# Reading the interface of a minibinder for a YwpF-like protein

The target is a YwpF-like protein from Bacillaceae.

Target sequence: MKTFKLVDLKLRFDEEKEAPPEEIPLIDGLVVNREDGENSWLIEALIPDNFQSYFQTLLDADEKKKVFVTISKKTNAPAQILARVKTITPLEPNISILLDGRLLTSRPVHDPAELLQTLMEQGLAKEGLMVEFKKRMQERKETTKL

Starting binder sequence: MTIEEMIEVVKKRGPDPANYFEIYKNTGDKNALKRGQIIAKYAMLGRERIDIDEVIAAAFRLLAQ

The two are predicted to dock like this:
């Protein structure tokens, strides 16, 4: 088991809109890689309690939600985890949420459409998006190990 | 089980989960104690032969005071 400081948490409140993930105000938190061979990840986050009804809805529905998690330093690249709510604990004026999930991008993406979507989700602009997409596609051709 | 013993049991998994119990020990912050109990219960219980169920029970008793 390895543990990391949670330094940023983002998600899309409305999946029907193609908008960037929104940052959740975070007091602090913890990320646990269980190292159980199942790529099992646990996220504990202390956040303002005005988010309680949103996460309660996810808990009641046992709904899976994609979250963007940054560990250790804010400058690190975020990880994408498909998670469900396990618990919501009132710790006024905050709540502690516990999310349980799996890392979505443990390997480089070889599908060009999925790569493009990933780069757009990182917030790259049109020119920057095209440059990075071409660079990553060229690198895959040079290092393909299929 | 004492808070020091709870810290030592959890610390075998890594220092970061023990950090919530250390905050409680140093400050009396029961919210930190509860967060430590949550992590012990959901991250550690049932994975290996260690006394995590005793840690969770000890945290429950401390929280009830």
């Amino acid at each position: 088991m390895k543990t990391f400081k949670l330094v940023d948490l983002k998600l899309r409140f409305d999946e029907e809109k193609e908008a960037p993930p929104e940052e959740i105000p975070l007091i602090d938190g913890l990320v646990v890689n269980r190292e159980d061979g199942e790529n099992s990840w646990l996220i504990e986050a202390l956040i303002p309690d005005n988010f309680q009804s949103y996460f309660q809805t996810l808990l009641d529905a046992d709904e899976k939600k994609k979250v963007f998690v940054t560990i250790s330093k804010k400058t690190n690249a975020p990880a994408q985890i498909l998670a469900r709510v396990k618990t919501i604990t009132p710790l006024e004026p905050n709540i502690s949420i516990l999310l349980d999930g799996r890392l979505l991008t443990s390997r480089p993406v070889h599908d060009p459409a999925e790569l493009l979507q990933t780069l757009m989700e990182q917030g790259l602009a049109k020119e920057g998006l095209m440059v990075e997409f071409k660079k990553r596609m060229q690198e895959r051709k040079e290092t393909t190990k299929l | 089980m004492t808070i020091e013993e709870m810290i030592e049991v959890v610390k075998k998994r890594g220092p970061d989960p023990a950090n919530y119990f250390e905050i409680y020990k140093n400050t009396g912050d029961k919210n930190a104690l509860k967060r430590g109990q949550i992590i012990a219960k959901y991250a550690m219980l049932g994975r290996e032969r260690i006394d995590i169920d005793e840690v969770i029970a000890a945290a429950f008793r401390l929280l009830a005071q």

Nothing here is measured in a laboratory: every structure and every effect on binding is a computed prediction.

## Helix 3 and the target's strands

Do the binder mutations Ile38→Val, Ile39→Tyr and Tyr42→Phe together leave predicted binding intact? No, they impair it severely. In the starting design, binder Ile38 rests on target Thr89, binder Ile39 on target Leu30 and Glu44, and binder Tyr42 on target Thr87 and Leu98. The candidate has no reliable modelled pose. A tyrosine at position 39 may crowd the strands, but its effect cannot be separated from the others. The starting design remains the parent sequence, on which candidates are built until one improves on it.

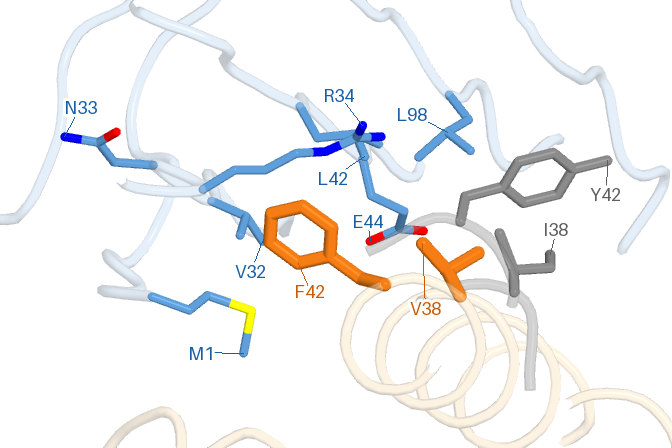
Tyr42→Phe and Ile38→Val are overlaid on the parent's pose, with old side chains gray, new ones orange, and target residues, including Val32, Arg34, Leu42 and Leu98, blue. Here and below, any dashes link polar atoms that lie close in one sampled model; only those that persist from model to model count as bonds in the text.

What verdict would you give Asn31→Leu? Strongly unfavourable: predicted binding falls steeply. Binder Asn31 lies against target Leu91, so leucine looks like a natural hydrophobic partner, yet the candidate cannot be placed on the target with confidence. The original contact does not explain the loss.

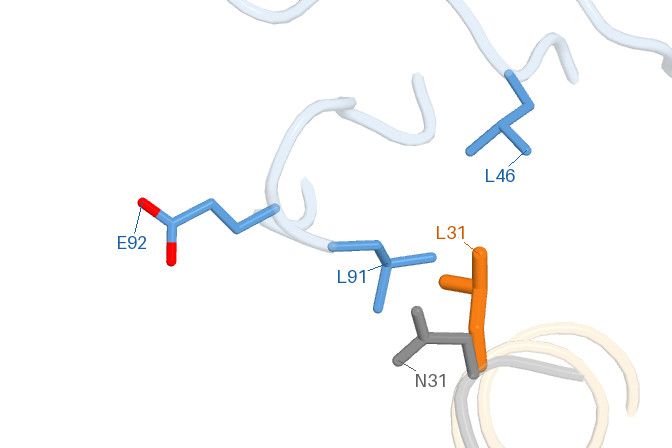
Asn31→Leu is overlaid on the parent's pose beside target Leu46, Leu91 and Glu92.

True or false: the Arg35→Val candidate would outperform the parent sequence. False, it is predicted to bind far worse. Binder Arg35 forms salt bridges with target Asp28 and Glu44 while lying against target Leu46 and Leu91. Valine has neither the charge nor the reach for this mixed acidic and hydrophobic patch, which probably explains why no dependable pose emerges.

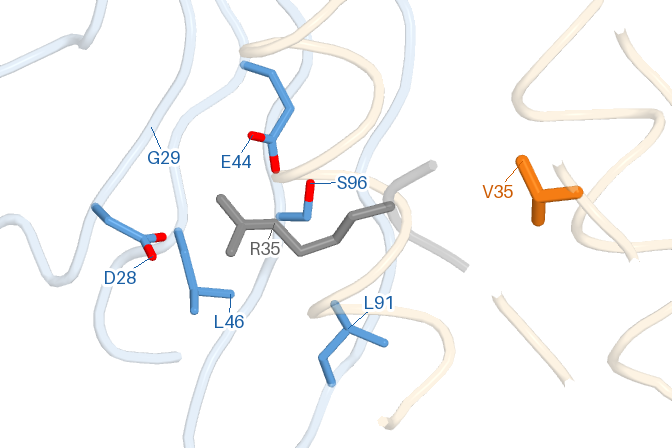
Arg35→Val is overlaid on the parent's pose among target Asp28, Glu44, Leu46 and Leu91.

## The target's N-terminus and neighbouring strands

What is the predicted binding consequence of Tyr20→Leu? None. Binder Tyr20 hydrogen-bonds to target Glu44, whereas leucine only grazes target Asp28 and Leu30. Binder Arg35 meanwhile gains packing against target Asp28. The hydrogen bond appears dispensable here, but the parent sequence keeps its tyrosine.

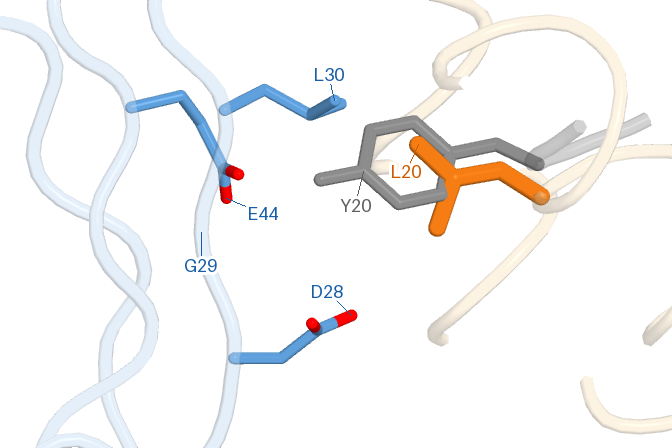
Tyr20→Leu is shown with target Asp28, Gly29, Leu30 and Glu44.

How would you characterise the impact of Arg13→Ile on the bound state? The modelled complex is greatly stabilised. Arg13, in the binder's first helix, hardly reaches target Met1, while isoleucine settles against it. Binder Ala43 also gains contact with that methionine, and the backbones of binder Ala43 and Leu45 form hydrogen bonds to target Arg34. A compact hydrophobic side chain plausibly suits methionine and helps seat the neighbouring region. This candidate becomes the parent sequence.

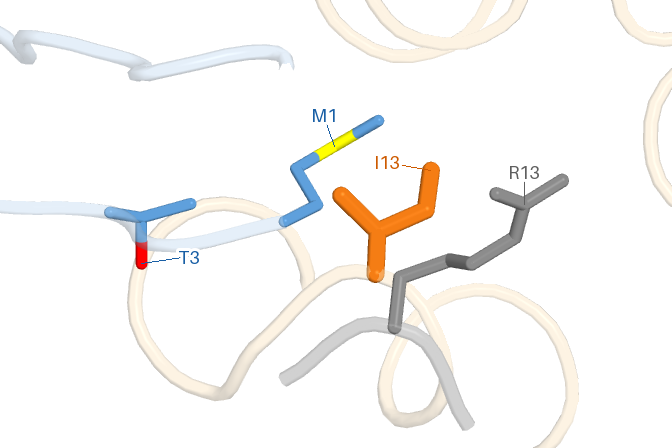
Arg13→Ile is shown with target Met1 and Thr3.

What is the expected effect of combining Ile13→Arg, Met44→Phe and Arg47→Asp? Essentially no change in binding is expected. The restored binder Arg13 only brushes target Met1, which binder Phe44 contacts as its predecessor did. Binder Asp47 gives up arginine's hydrogen bonds to the backbone of target Arg34 and Glu35, but also removes a positive charge near Arg34. Since position 13 mattered greatly alone, the other mutations may together offset its reversal. The parent sequence is unchanged.

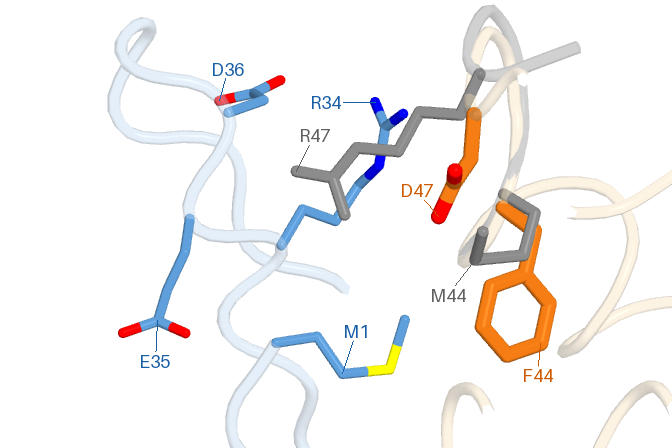
Arg47→Asp and Met44→Phe are shown with target Met1, Arg34, Glu35 and Asp36.

## Helices 2 and 3 and the following loop

Does predicted binding survive Pro15→Ile, Asn31→Leu and Arg35→Tyr? No, it is badly impaired, and the bound arrangement becomes uncertain. Binder Pro15 only skims target Thr3, so the other mutations are likelier causes. Binder Leu31 was already damaging alone, and binder Tyr35 cannot form salt bridges with target Asp28 and Glu44.

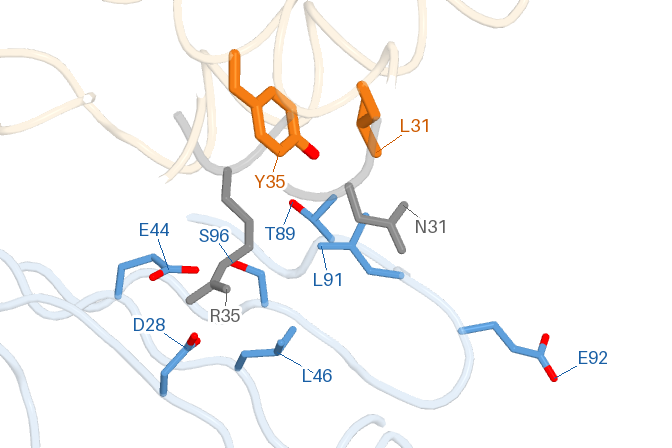
Arg35→Tyr and Asn31→Leu are overlaid on the parent's pose near target Asp28, Glu44, Leu46 and Leu91.

What is your verdict on Asp16→Thr, Tyr42→Asn and Leu45→Ser together? Very unfavourable: computed binding drops sharply. Binder Thr16 still touches target Leu30 but lacks aspartate's hydrogen bond to target Thr3. Binder Asn42 loses target Thr87, although it gains contact with target Leu42 and a hydrogen bond to target Lys86. Binder Ser45 loses the backbone hydrogen bond to target Arg34. The new contacts apparently cannot make up for the missing ring and bonds.

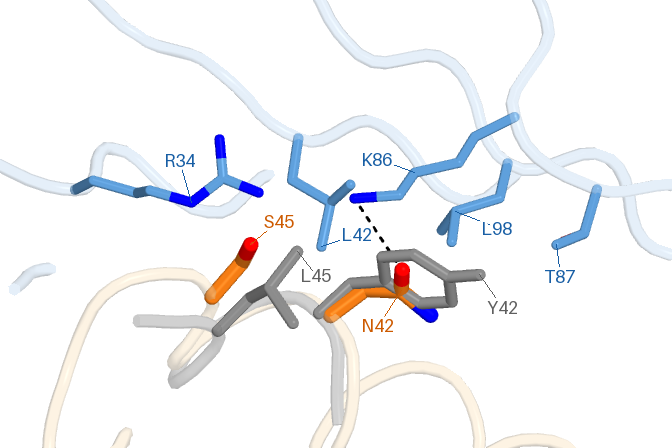
Tyr42→Asn and Leu45→Ser are shown with target Arg34, Leu42, Lys86, Thr87 and Leu98.

True or false: a candidate with Ile38→Val, Arg47→Asp and Glu48→Pro would beat the parent sequence. False, it is predicted to underperform. Binder residue 38 shifts from target Thr89 to Leu98, binder residue 47 loses its hydrogen bonds to the target loop, and binder residue 48 has no lasting contact in either form. The backbone bond from binder Tyr42 to target Arg34 also disappears. A looser hold on that loop may be responsible, though no single mutation can be blamed.

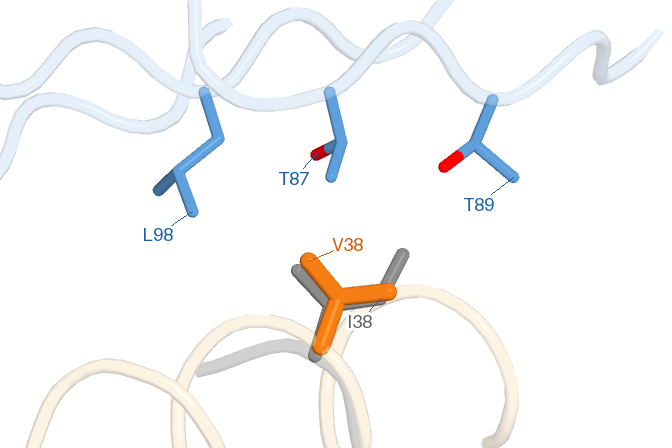
Ile38→Val is shown with target Thr87, Thr89 and Leu98.

Which verdict describes the predicted binding consequence of Pro17→Ile? Improvement. In helix 2, binder Pro17 touches target Thr3 and Leu30, and isoleucine retains only the Thr3 contact. The gains lie elsewhere: binder Ile38 reaches target Leu98, and binder Tyr42 reaches target Leu42. Replacing a rigid proline may let the helices settle more closely onto the strands. Ile17 joins Ile13 in the parent sequence.

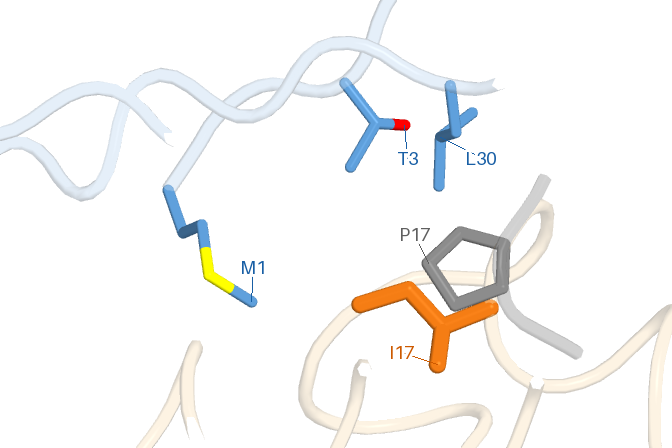
Pro17→Ile is shown with target Met1, Thr3 and Leu30.

How does Ala43→Gln affect the bound state? It is predicted to destabilise it greatly. Like alanine, binder Gln43 touches target Met1 and bonds through its backbone to target Arg34. Binder Tyr42 loses target Leu42, while binder Tyr20 gains target Leu30. These modest shifts hardly explain so large a decline, but a longer, polar side chain may fit poorly where helix 3 approaches the target.

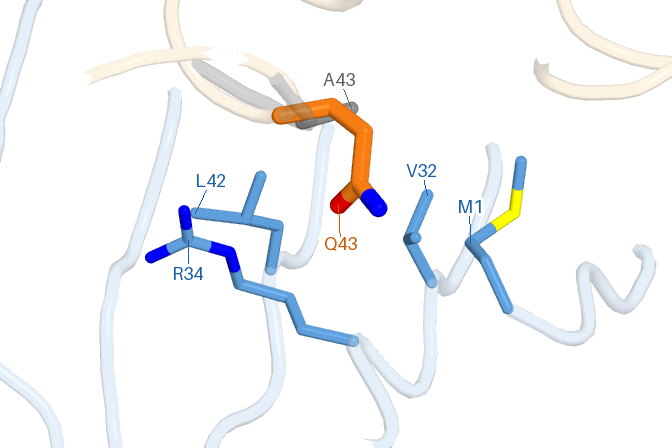
Ala43→Gln is shown with target Met1, Val32, Arg34 and Leu42.

Briefly, what should be expected from Arg35→Glu, Ile39→Val and Met44→Ala? Binding is expected to diminish greatly, and no trustworthy pose is found. In the parent sequence, binder Ile39 meets target Leu30 and Glu44, while binder Met44 makes only glancing contact. The charge reversal at binder position 35 is the likeliest cause, since it would put an acid beside target Asp28 and Glu44.

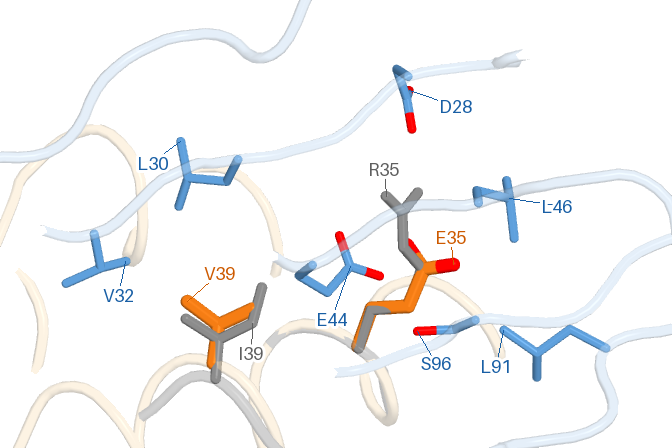
Arg35→Glu and Ile39→Val are overlaid on the parent's pose near target Asp28, Leu30, Val32 and Glu44.

Do Asp16→Glu, Tyr20→Arg and Ala43→Met leave predicted binding intact? No, they weaken it severely. Binder Glu16 keeps the hydrogen bond to target Thr3 and extends to target Phe4 and Lys5. Binder Arg20 trades the bond to target Glu44 for a salt bridge with target Asp28 and a bond to the backbone of target Gly29. Binder Met43 preserves alanine's contacts, but binder Ile38 loses target Leu98. The attractive new contacts leave the decline unexplained, although the glutamine result points tentatively to bulk at position 43.

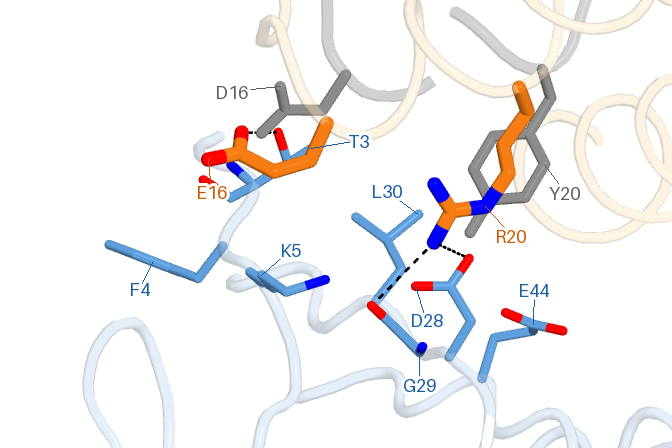
Asp16→Glu and Tyr20→Arg are shown with target Thr3, Phe4, Lys5, Asp28, Gly29 and Glu44.

## The rim and centre of the interface

What verdict does Asn31→Ile deserve? Neutral: predicted binding is about flat, and the parent sequence keeps asparagine. Either side chain rests on target Leu91, and binder Ile13 loses contact with target Met1 at no evident cost. Leucine at position 31 fared far worse in an earlier parent sequence, so shape or context probably matters more here than hydrophobicity.

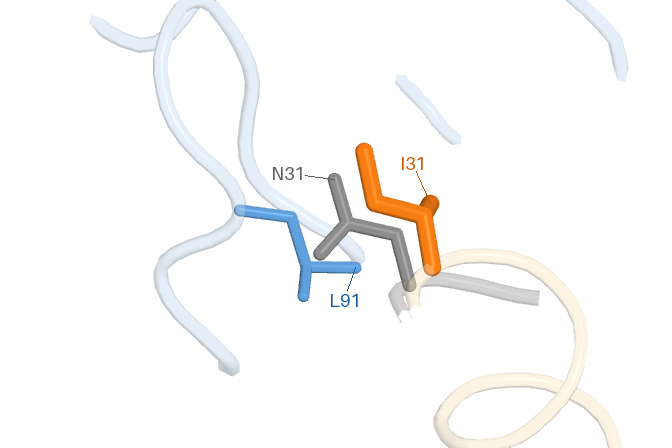
Asn31→Ile is shown with target Leu91.

True or false: Ile13→Tyr, Arg35→Thr and Ala43→Leu together would outperform the parent sequence. False, predicted binding is far weaker, with no convincing placement on the target. Binder Ile13 and Ala43 both adjoin target Met1 in the parent sequence, and larger replacements may crowd it. Binder Thr35 also lacks the charge to pair with target Asp28 and Glu44. Any of these changes could contribute.

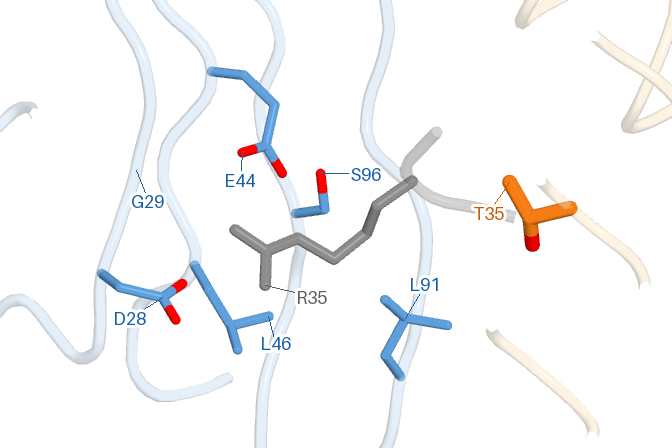
Arg35→Thr is overlaid on the parent's pose among target Asp28, Glu44, Leu46 and Leu91.

What do Gly14→Ala, Ile39→Val and Phe60→Glu bring to predicted binding? Improvement. Binder Ala14 lightly touches target Thr3, where glycine had no persistent contact. Binder Val39 keeps target Glu44 but releases target Leu30, and binder Tyr20 now lies against both. Binder Arg35 also adds packing against that glutamate. Position 60, in the binder's fourth helix, has no stable target contact before or after. The smaller valine may make room for its neighbours, but the credit belongs to the set, and all three mutations enter the parent sequence.

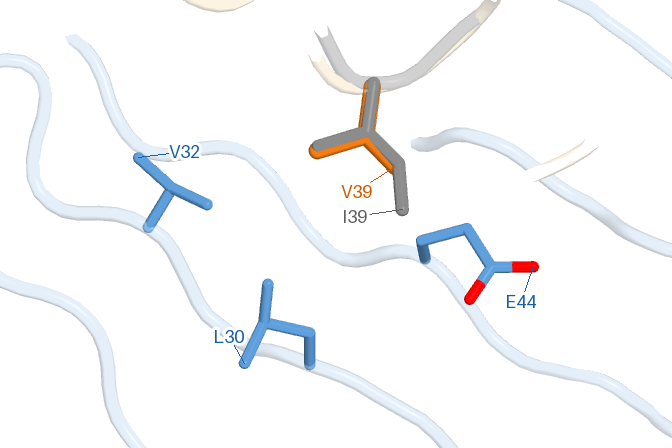
Ile39→Val is shown with target Leu30, Val32 and Glu44.

How would you characterise the bound state after Arg35→Tyr, Tyr42→Trp and Arg47→Asn? The modelled complex is greatly destabilised. Binder Tyr35 still lies against target Leu46 and Leu91 and bonds to the backbone of target Glu44, but the salt bridges are gone. Binder Trp42 loses target Thr87 and the backbone bond to target Arg34, while binder Asn47 has no lasting contact. The missing charge at position 35 is again a plausible cause, alongside the weaker hold on the target loop. None of these mutations is kept.

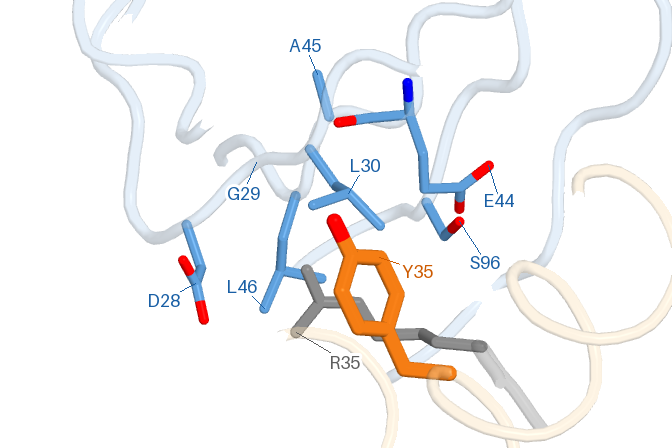
Arg35→Tyr is shown with target Asp28, Glu44, Leu46 and Ser96.

## The whole interface

The best design overall carries Arg13→Ile, Gly14→Ala, Pro17→Ile, Ile39→Val and Phe60→Glu, and is predicted to bind far better than the start.

Final binder sequence: MTIEEMIEVVKKIAPDIANYFEIYKNTGDKNALKRGQIVAKYAMLGRERIDIDEVIAAAERLLAQ

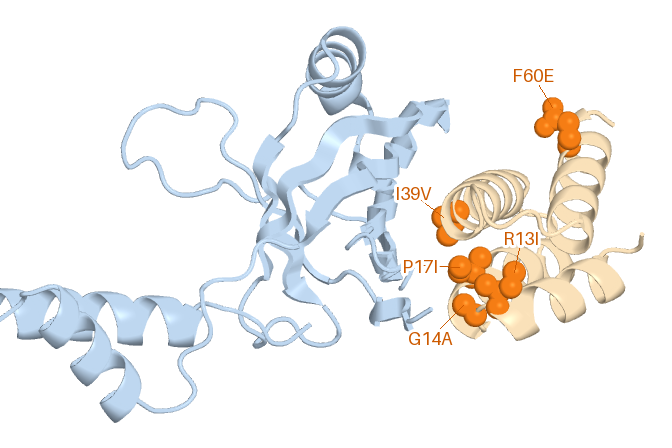
The final complex is shown with the target pale blue, the binder pale orange, and side chains that differ from the start as orange spheres.

The predictions favour a binder whose third helix lies across the target's strands, with arginine at position 35 pairing with target Asp28 and Glu44. Around it, they favour modest aliphatic side chains at binder positions 38 and 39, tyrosine at 42 and alanine at 43, although of these only 43 is tested alone. Backbone hydrogen bonds from binder residues 42, 43 and 45 hold target Arg34. Near target Met1 and Thr3, isoleucine is preferred at binder positions 13 and 17, with binder Asp16 supplying a hydrogen bond.

Binder position 20 tolerates leucine, and position 31 tolerates isoleucine. The predictions argue against leucine at 31, a larger side chain at 43, and above all a neutral or acidic residue at 35, since every candidate lacking that arginine fares far worse.